The target was a heavy-metal-associated domain-containing protein from unclassified Croceitalea.

Target sequence: MRFKKNILPFIALLATISSFGQKQQTNLTTIEITISGMACQEGCADVINENIKNLTGVQNSEVSFEIGKAIVSYDSLIIPIDSIKQKIIATKVKNYNYVIEAIQTKQ

Starting nanobody, numbered sequentially along its chain: QVQLVETGGGLVQAGGSLRLSCAASGSTSSIYATGWFRQAPGKEREFVATITGDGAVIYYADSVKGRFTISRDNGKNMVYLQMHSLKPEDTAIYYCAARVRLYSSGYGREAYWGQGTQVTVSS

The predicted pose of the binder on its target:
Amino acid sequence: MRFKKNILPFIALLATISSFGQKQQTNLTTIEITISGMACQEGCADVINENIKNLTGVQNSEVSFEIGKAIVSYDSLIIPIDSIKQKIIATKVKNYNYVIEAIQTKQ
Amino acid sequence: QVQLVETGGGLVQAGGSLRLSCAASGSTSSIYATGWFRQAPGKEREFVATITGDGAVIYYADSVKGRFTISRDNGKNMVYLQMHSLKPEDTAIYYCAARVRLYSSGYGREAYWGQGTQVTVSS
């Protein structure tokens, strides 16, 4: 940790203070999910996106049929990736089956 | 400024039960969500369960679903992890963590961690 907190002038003089882990201003994880089984943007990708973005702990999501991917930013202290994955797989549009082919962590 | 203290860890036989408690103090009204995480020797820390401050949303890791229950008291100062059907694989240091709300928009930016409590499940 870095010194983005505000005891700066006296930290060196208080060298006996144990370092604590720094608080984060933002603790979001961004992942890219490759999804197969979507048939179009409006009927599949947008429905998946609506379901993901409404999960508590998800800050932002975008699902593209044309690219075959979802980009999701979420708070990993609130929601586990398993819950995001399950929501995608469990989304019901007609008889389509959505399969997660890969997940890659972004920055 | 939130402080978290875990209690309730110990040694238990496989198939047994334990209840972990997380006591929060300080600016507890700012807590947006509280969760349990665990770390076994040589492994990465993993998500176990979370509960939102209003209790409306609960998440579990797949590995504990059906065996563990997270709950909170009316005052929002205690969060519990009731563990049943314990397995040797559940052996870990269990940490309580709280996400605090920094903005009126409801997103927490800061996380506070307890010091952890050891759970050991013998076969």

Nothing was assayed; all structures and effects on binding were predicted by a model.

## Trial 1

The binder mutations were A to Y at position 33 (CDR1), Y to M at position 59 (CDR2) and Y to H at position 107 (CDR3). A33 had contacted target I78, and Y107 target Q59. Y59 had hydrogen-bonded to the backbone of target T56 and lain against T56, I78, I79, P80 and S83. For this variant, predicted affinity declined sharply from the starting design, which was retained. No reliable pose emerged. Losing the tyrosine ring and hydroxyl at position 59 was one plausible cause.

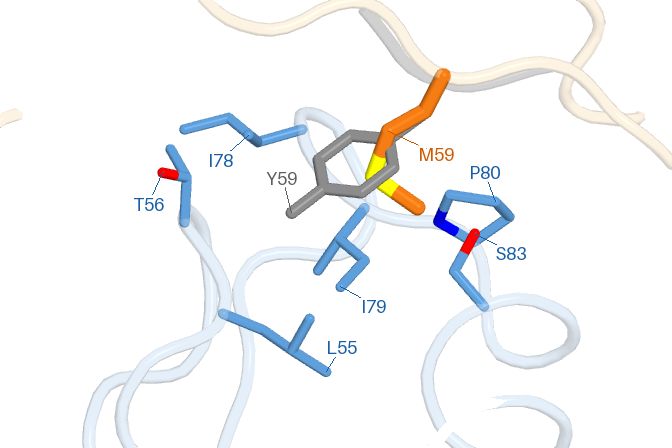
Y to M at position 59, overlaid on the earlier pose near target T56, I78 and P80, with the old side chain gray, the new one orange and target residues blue. Only one of the repeated predictions is pictured each time, with dashes for its possible hydrogen bonds; the text counts only contacts that most of the models share.

## Trial 2

This trial combined Y to E at position 59, Y to K at position 107 and R to D at position 109. Both tyrosines had the contacts described above, and R109 in CDR3 had grazed target Q24, Q25 and T26. These mutations yielded a much looser predicted binder than the starting design and were discarded. The complex could not be modelled with confidence. Glutamate may have suited the hydrophobic target stretch I78 to P80 poorly, although its effect was not isolated.

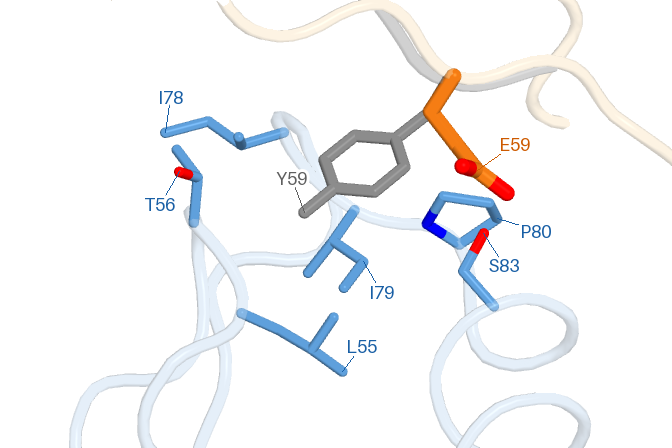
Y to E at position 59, overlaid on the earlier pose near target T56, I78, I79 and P80.

## Trial 3

The single mutation R to T at position 99 replaced a CDR3 residue that had formed a salt bridge with target D75 and rested against L77. Computed affinity stayed about level, and the starting design was kept. T99 only brushed target D75, L77 and I78. The salt bridge apparently offered little net benefit, perhaps because pairing charges requires stripping water from them.

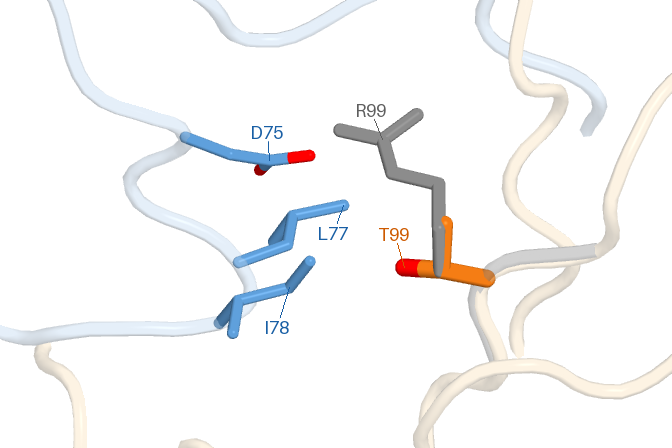
R to T at position 99 near target D75, L77 and I78, with the old binder overlaid on the new pose.

## Trial 4

The mutations were T to V at position 50, T to L at position 52 and Y to S at position 107. In CDR2, T50 had contacted target I78 and hydrogen-bonded to its backbone, while T52 had grazed target T56. Y107 had touched target Q59. Predicted affinity declined steeply, so the starting design remained.

V50 still touched target I78 but had no hydroxyl for the hydrogen bond, L52 skimmed target T56 and I78, and S107 made no lasting contact. Binder R99 gained contact with target I78, while binder E110 lost its contact and salt bridge with target K23. Any of these losses could have contributed.

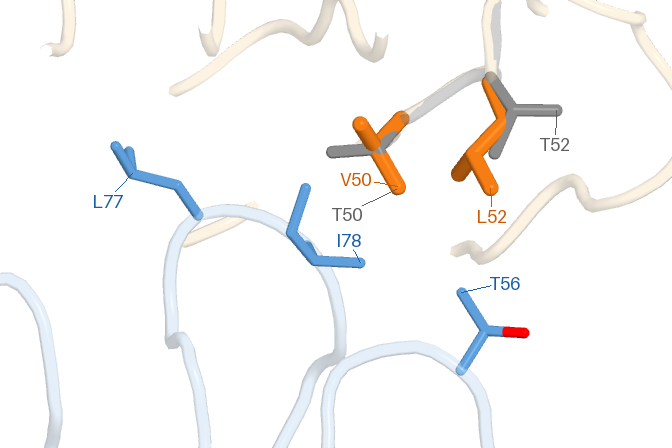
T to V at position 50 and T to L at position 52 near target T56, L77 and I78, with the old binder overlaid on the new pose.

## Trial 5

CDR3 received R to K at position 99, Y to G at position 107 and R to F at position 109. R99 had engaged target D75 and L77, Y107 had touched target Q59, and R109 had grazed target Q24 to T26. The set yielded a binder predicted to be about equivalent to the starting design and was not adopted. K99 kept the salt bridge and contacted target D75, L77 and I78, and F109 made a backbone hydrogen bond with target T26. These contacts may have offset the one lost at G107.

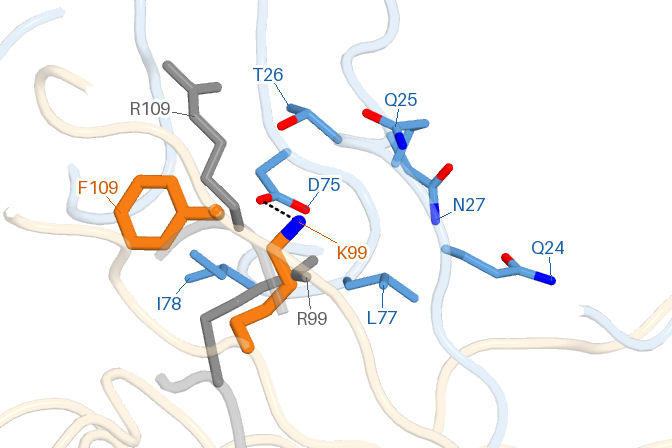
R to K at position 99 and R to F at position 109, with target T26, D75, L77 and I78.

## Trial 6

G to P at position 108 altered a CDR3 residue that had lightly touched target D75. Modelled affinity rose, and the variant became the best design so far. The pose shifted: P108 grazed target Q25, while binder E110 and Y112 lost their interactions with target K23. The contacts did not explain the gain. Proline restricts the backbone far more than glycine and may have steadied the loop.

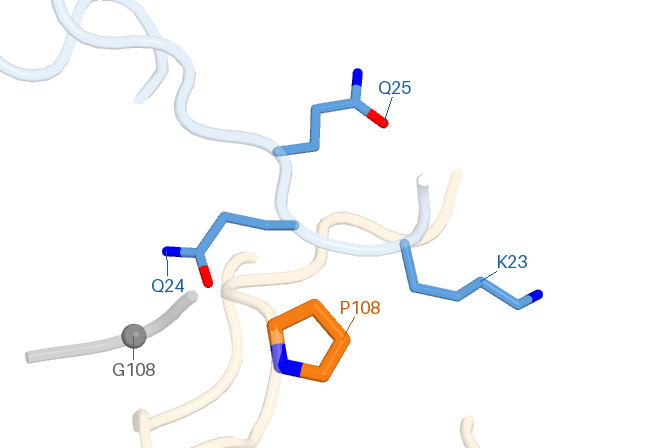
G to P at position 108 near target K23, Q24 and Q25, with the old binder overlaid on the new pose.

## Trial 7

The mutations were V to N at position 57 (CDR2), R to L at position 99 and A to W at position 111 (CDR3). V57 had contacted target T56, R99 had engaged target D75 and L77, and A111 had brushed L77. Predicted affinity declined greatly against the best design so far, and the set was dropped. No dependable pose was obtained. Tryptophan may have been too bulky for position 111, but neither other mutation could be excluded.

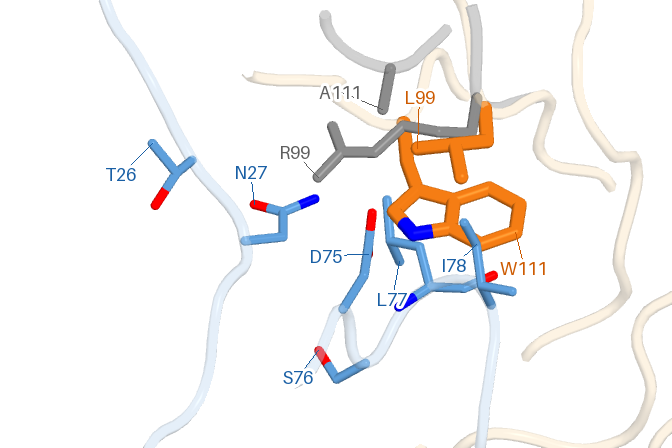
R to L at position 99 and A to W at position 111, overlaid on the earlier pose near target T26, D75 and L77.

## Trial 8

This trial made A to T at position 33, R to V at position 99 and S to K at position 105 (CDR3). In the current pose, A33 had only grazed target I78, R99 had paired with target D75 and touched L77, and S105 had lacked a stable contact. The mutations yielded a tighter predicted binder and were carried forward.

T33 settled against target I78, V99 against target L77 and I78, and K105 brushed target Q59. Binder E110 and Y112 regained their interactions with target K23. Compact, branched side chains plausibly fitted the hydrophobic patch well, although no mutation could be credited alone.

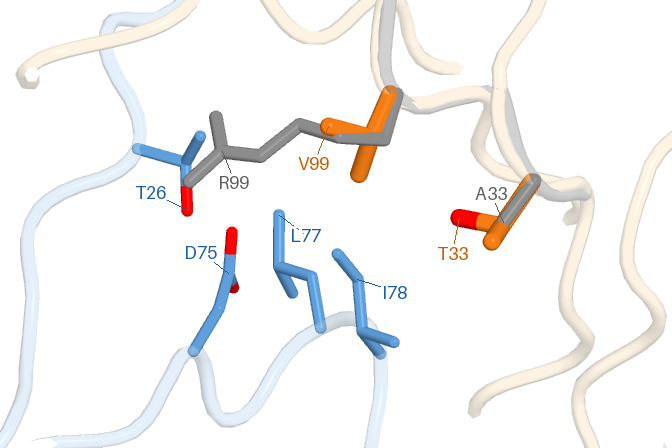
R to V at position 99 and A to T at position 33 near target D75, L77 and I78, with the old binder overlaid on the new pose.

## Trial 9

The mutations were D to N at position 54 in CDR2, with Y to E at position 103 and Y to Q at position 112 in CDR3. Only Y112 had held a steady contact, with target K23. Computed affinity fell relative to the best design so far, which was retained. Q112 still touched target K23, and N54 and E103 remained unengaged. An aromatic ring may have covered the lysine's aliphatic chain better than glutamine did.

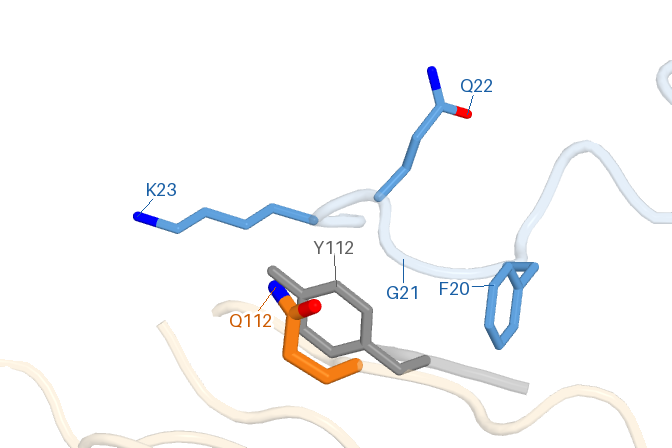
Y to Q at position 112, with target F20, G21, Q22 and K23.

## Trial 10

G to W at position 53 (CDR2) accompanied Y to E at position 103 and S to D at position 104 (CDR3). None of the original residues had consistently touched the target. Predicted affinity held roughly steady, and the set was not adopted. The new residues also made no lasting contact, suggesting room for bulk or charge at these sites.

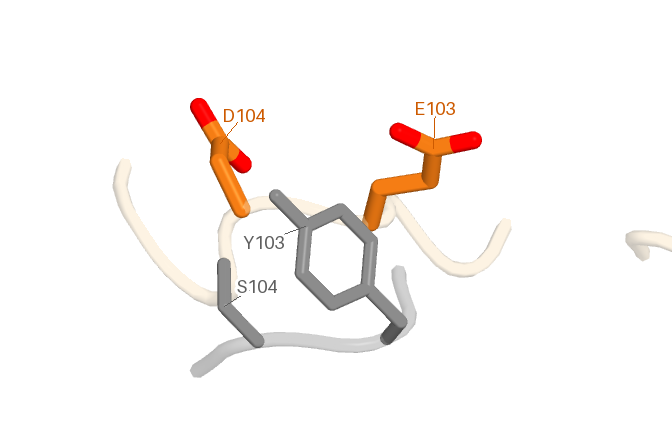
Y to E at position 103 and S to D at position 104, with no target residue near enough to draw.

## Trial 11

The mutations were V to L at position 57, R to G at position 109 and Y to R at position 112. V57 had touched target T56, and Y112 target K23. R109 had by then come to lie against target T26, with a hydrogen bond between their backbones. The set yielded a far looser predicted binder and was discarded. With the pose uncertain, possible causes included a more flexible loop at G109 and repulsion between binder R112 and target K23.

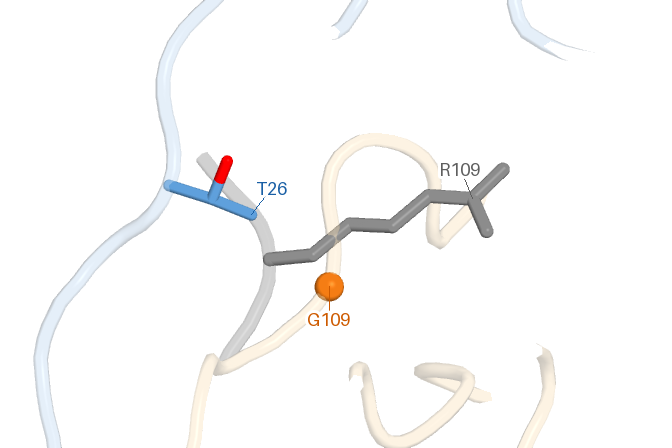
R to G at position 109, overlaid on the earlier pose beside target T26.

## Trial 12

This trial combined Y to A at position 59, Y to W at position 107 and Y to F at position 112. Y59 had hydrogen-bonded to target T56 and covered I78 to P80 and S83. Y107 had contacted target L28, Q59 and D75, and Y112 target K23. Modelled affinity fell far below that of the best design so far, which stood. The binder could not be placed reliably. As in trials 1 and 2, losing Y59 was a likely contributor, but Y107 had also changed each time.

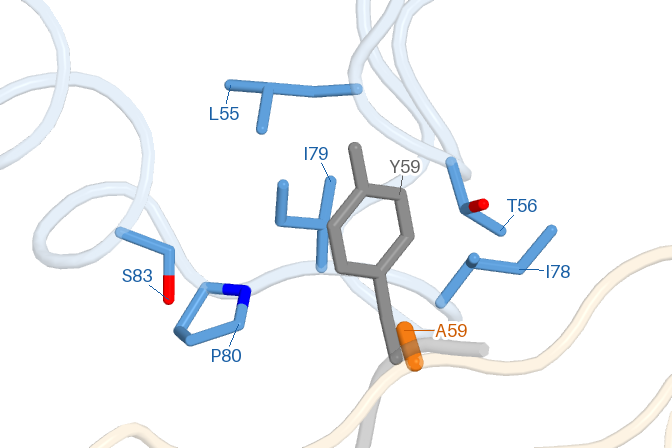
Y to A at position 59, with target T56, I78, I79, P80 and S83.

## Trial 13

CDR3 received Y to E at position 103, S to D at position 104 and G to S at position 106. None of these sites had held a stable target contact. Predicted affinity improved, and all three mutations were carried forward. The new residues stayed unengaged, and binder W113 lost a hydrogen bond to target Q24, so the contacts offered no explanation. Comparison with trial 10 hinted that S106 helped shape the loop, though that trial had also changed position 53.

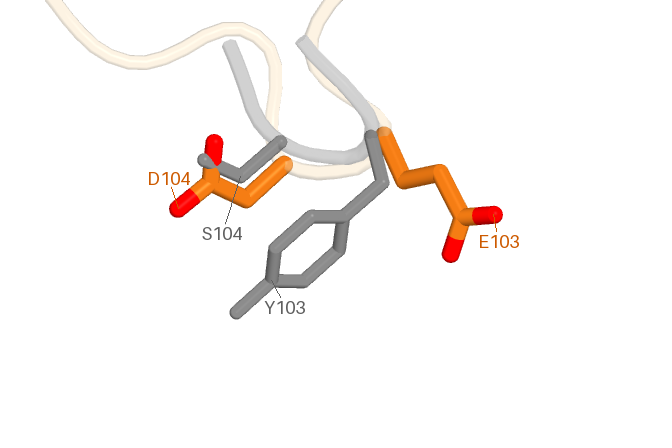
Y to E at position 103 and S to D at position 104, with no target residue within drawing range.

## Trial 14

P to S at position 108 replaced the proline, which had come to rest against target Q25. This mutation yielded a looser predicted binder, and proline was retained. S108 made no steady contact. Binder K105 lost its backbone hydrogen bond with target Q59, and binder Y107 lost target T26 and N27, although binder R109 gained contact with T26. Together with trial 6, this suggested that proline organized the surrounding loop.

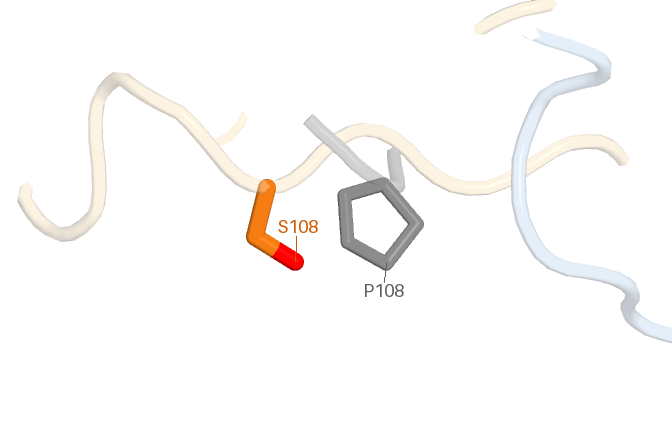
P to S at position 108, with the old binder overlaid on the new pose and no target residue near enough to draw.

## Trial 15

The mutations were T to V at position 50, K to H at position 105 and Y to H at position 107. T50 had hydrogen-bonded to the backbone of target I78, and K105 had made a backbone hydrogen bond with target Q59. Y107 had contacted target T26, N27, L28, Q59 and D75, hydrogen-bonding to D75. Computed affinity fell sharply, and the set was dropped. No trustworthy pose emerged. Removal of the T50 hydroxyl, as in trial 4, and of the now extensively engaged Y107 were both plausible causes.

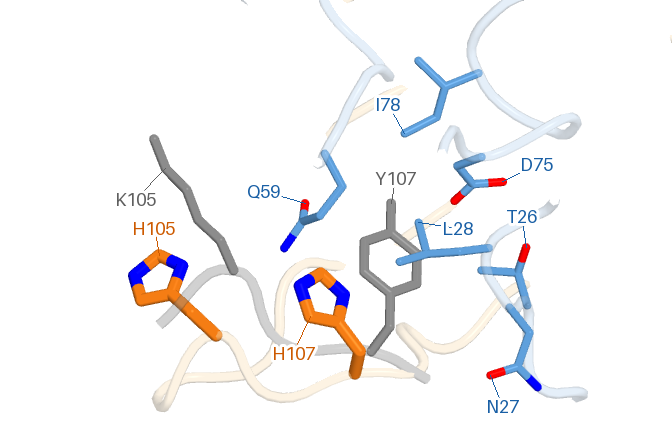
Y to H at position 107 and K to H at position 105, overlaid on the earlier pose near target T26, L28, Q59 and D75.

## Trial 16

V to A at position 99 shortened a side chain that had contacted target T26, L77 and I78. Predicted affinity declined steeply, and valine was retained. A99 reached only target I78. Binder K105 and Y107 lost their interactions with target Q59, while binder Y32 gained contact with target T56. Alanine was probably too small to fill this site and support CDR3, whereas the threonine tolerated in the starting design shared valine's branched shape.

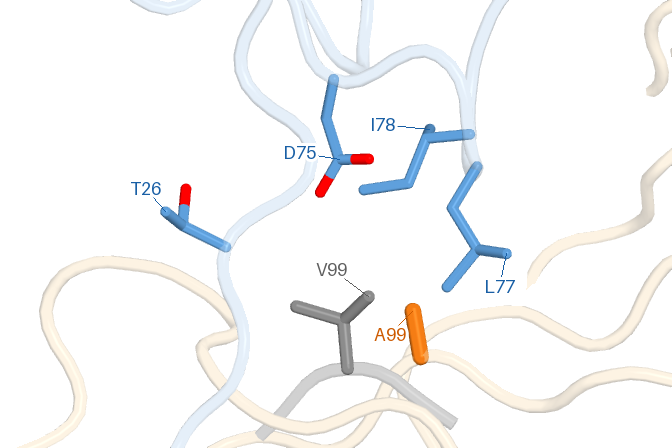
V to A at position 99, with target T26, D75, L77 and I78.

## Final design and favored features

The best design overall came from trial 13 and carried T33, V99, E103, D104, K105, S106 and P108. It was predicted to bind far better than the starting design, with a confidently modelled interface.

Final sequence: QVQLVETGGGLVQAGGSLRLSCAASGSTSSIYTTGWFRQAPGKEREFVATITGDGAVIYYADSVKGRFTISRDNGKNMVYLQMHSLKPEDTAIYYCAAVVRLEDKSYPREAYWGQGTQVTVSS

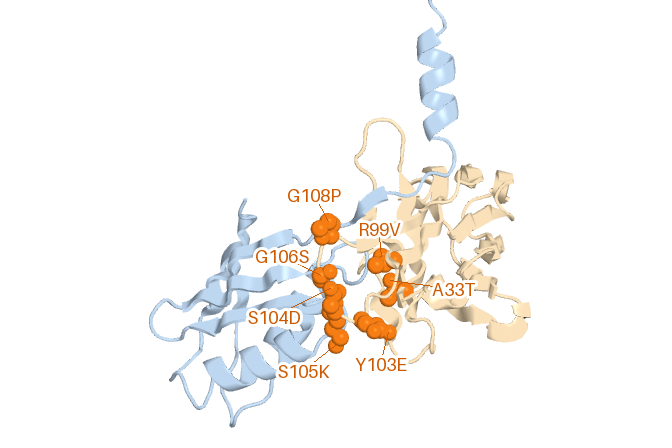
The final complex, with the target pale blue, the binder pale orange and side chains differing from the start as orange spheres.

The predictions favored surrounding the hydrophobic target loop L77 to P80 with aromatic and compact branched side chains: binder Y32, T33, F37, F47, T50, Y59, V99 and W113. T50 and Y59 also supplied hydroxyls for hydrogen bonds to the target backbone. Valine served well at position 99, where a salt bridge to target D75 appeared dispensable.

They also favored a CDR3 laid along target K23 to L28, with proline at position 108 and backbone hydrogen bonds from binder R109 and A111 to target T26 and Q24. Tyrosine at position 107 bridged this stretch to target Q59 and D75, while the binder's acidic E110 and aromatic Y112 met target K23.

The predictions disfavored alanine at position 99 and glycine or serine at position 108. Replacing binder T50, V57, Y59 or Y112, or enlarging A111, also accompanied weaker predicted binding, although these mutations were tested only in combination.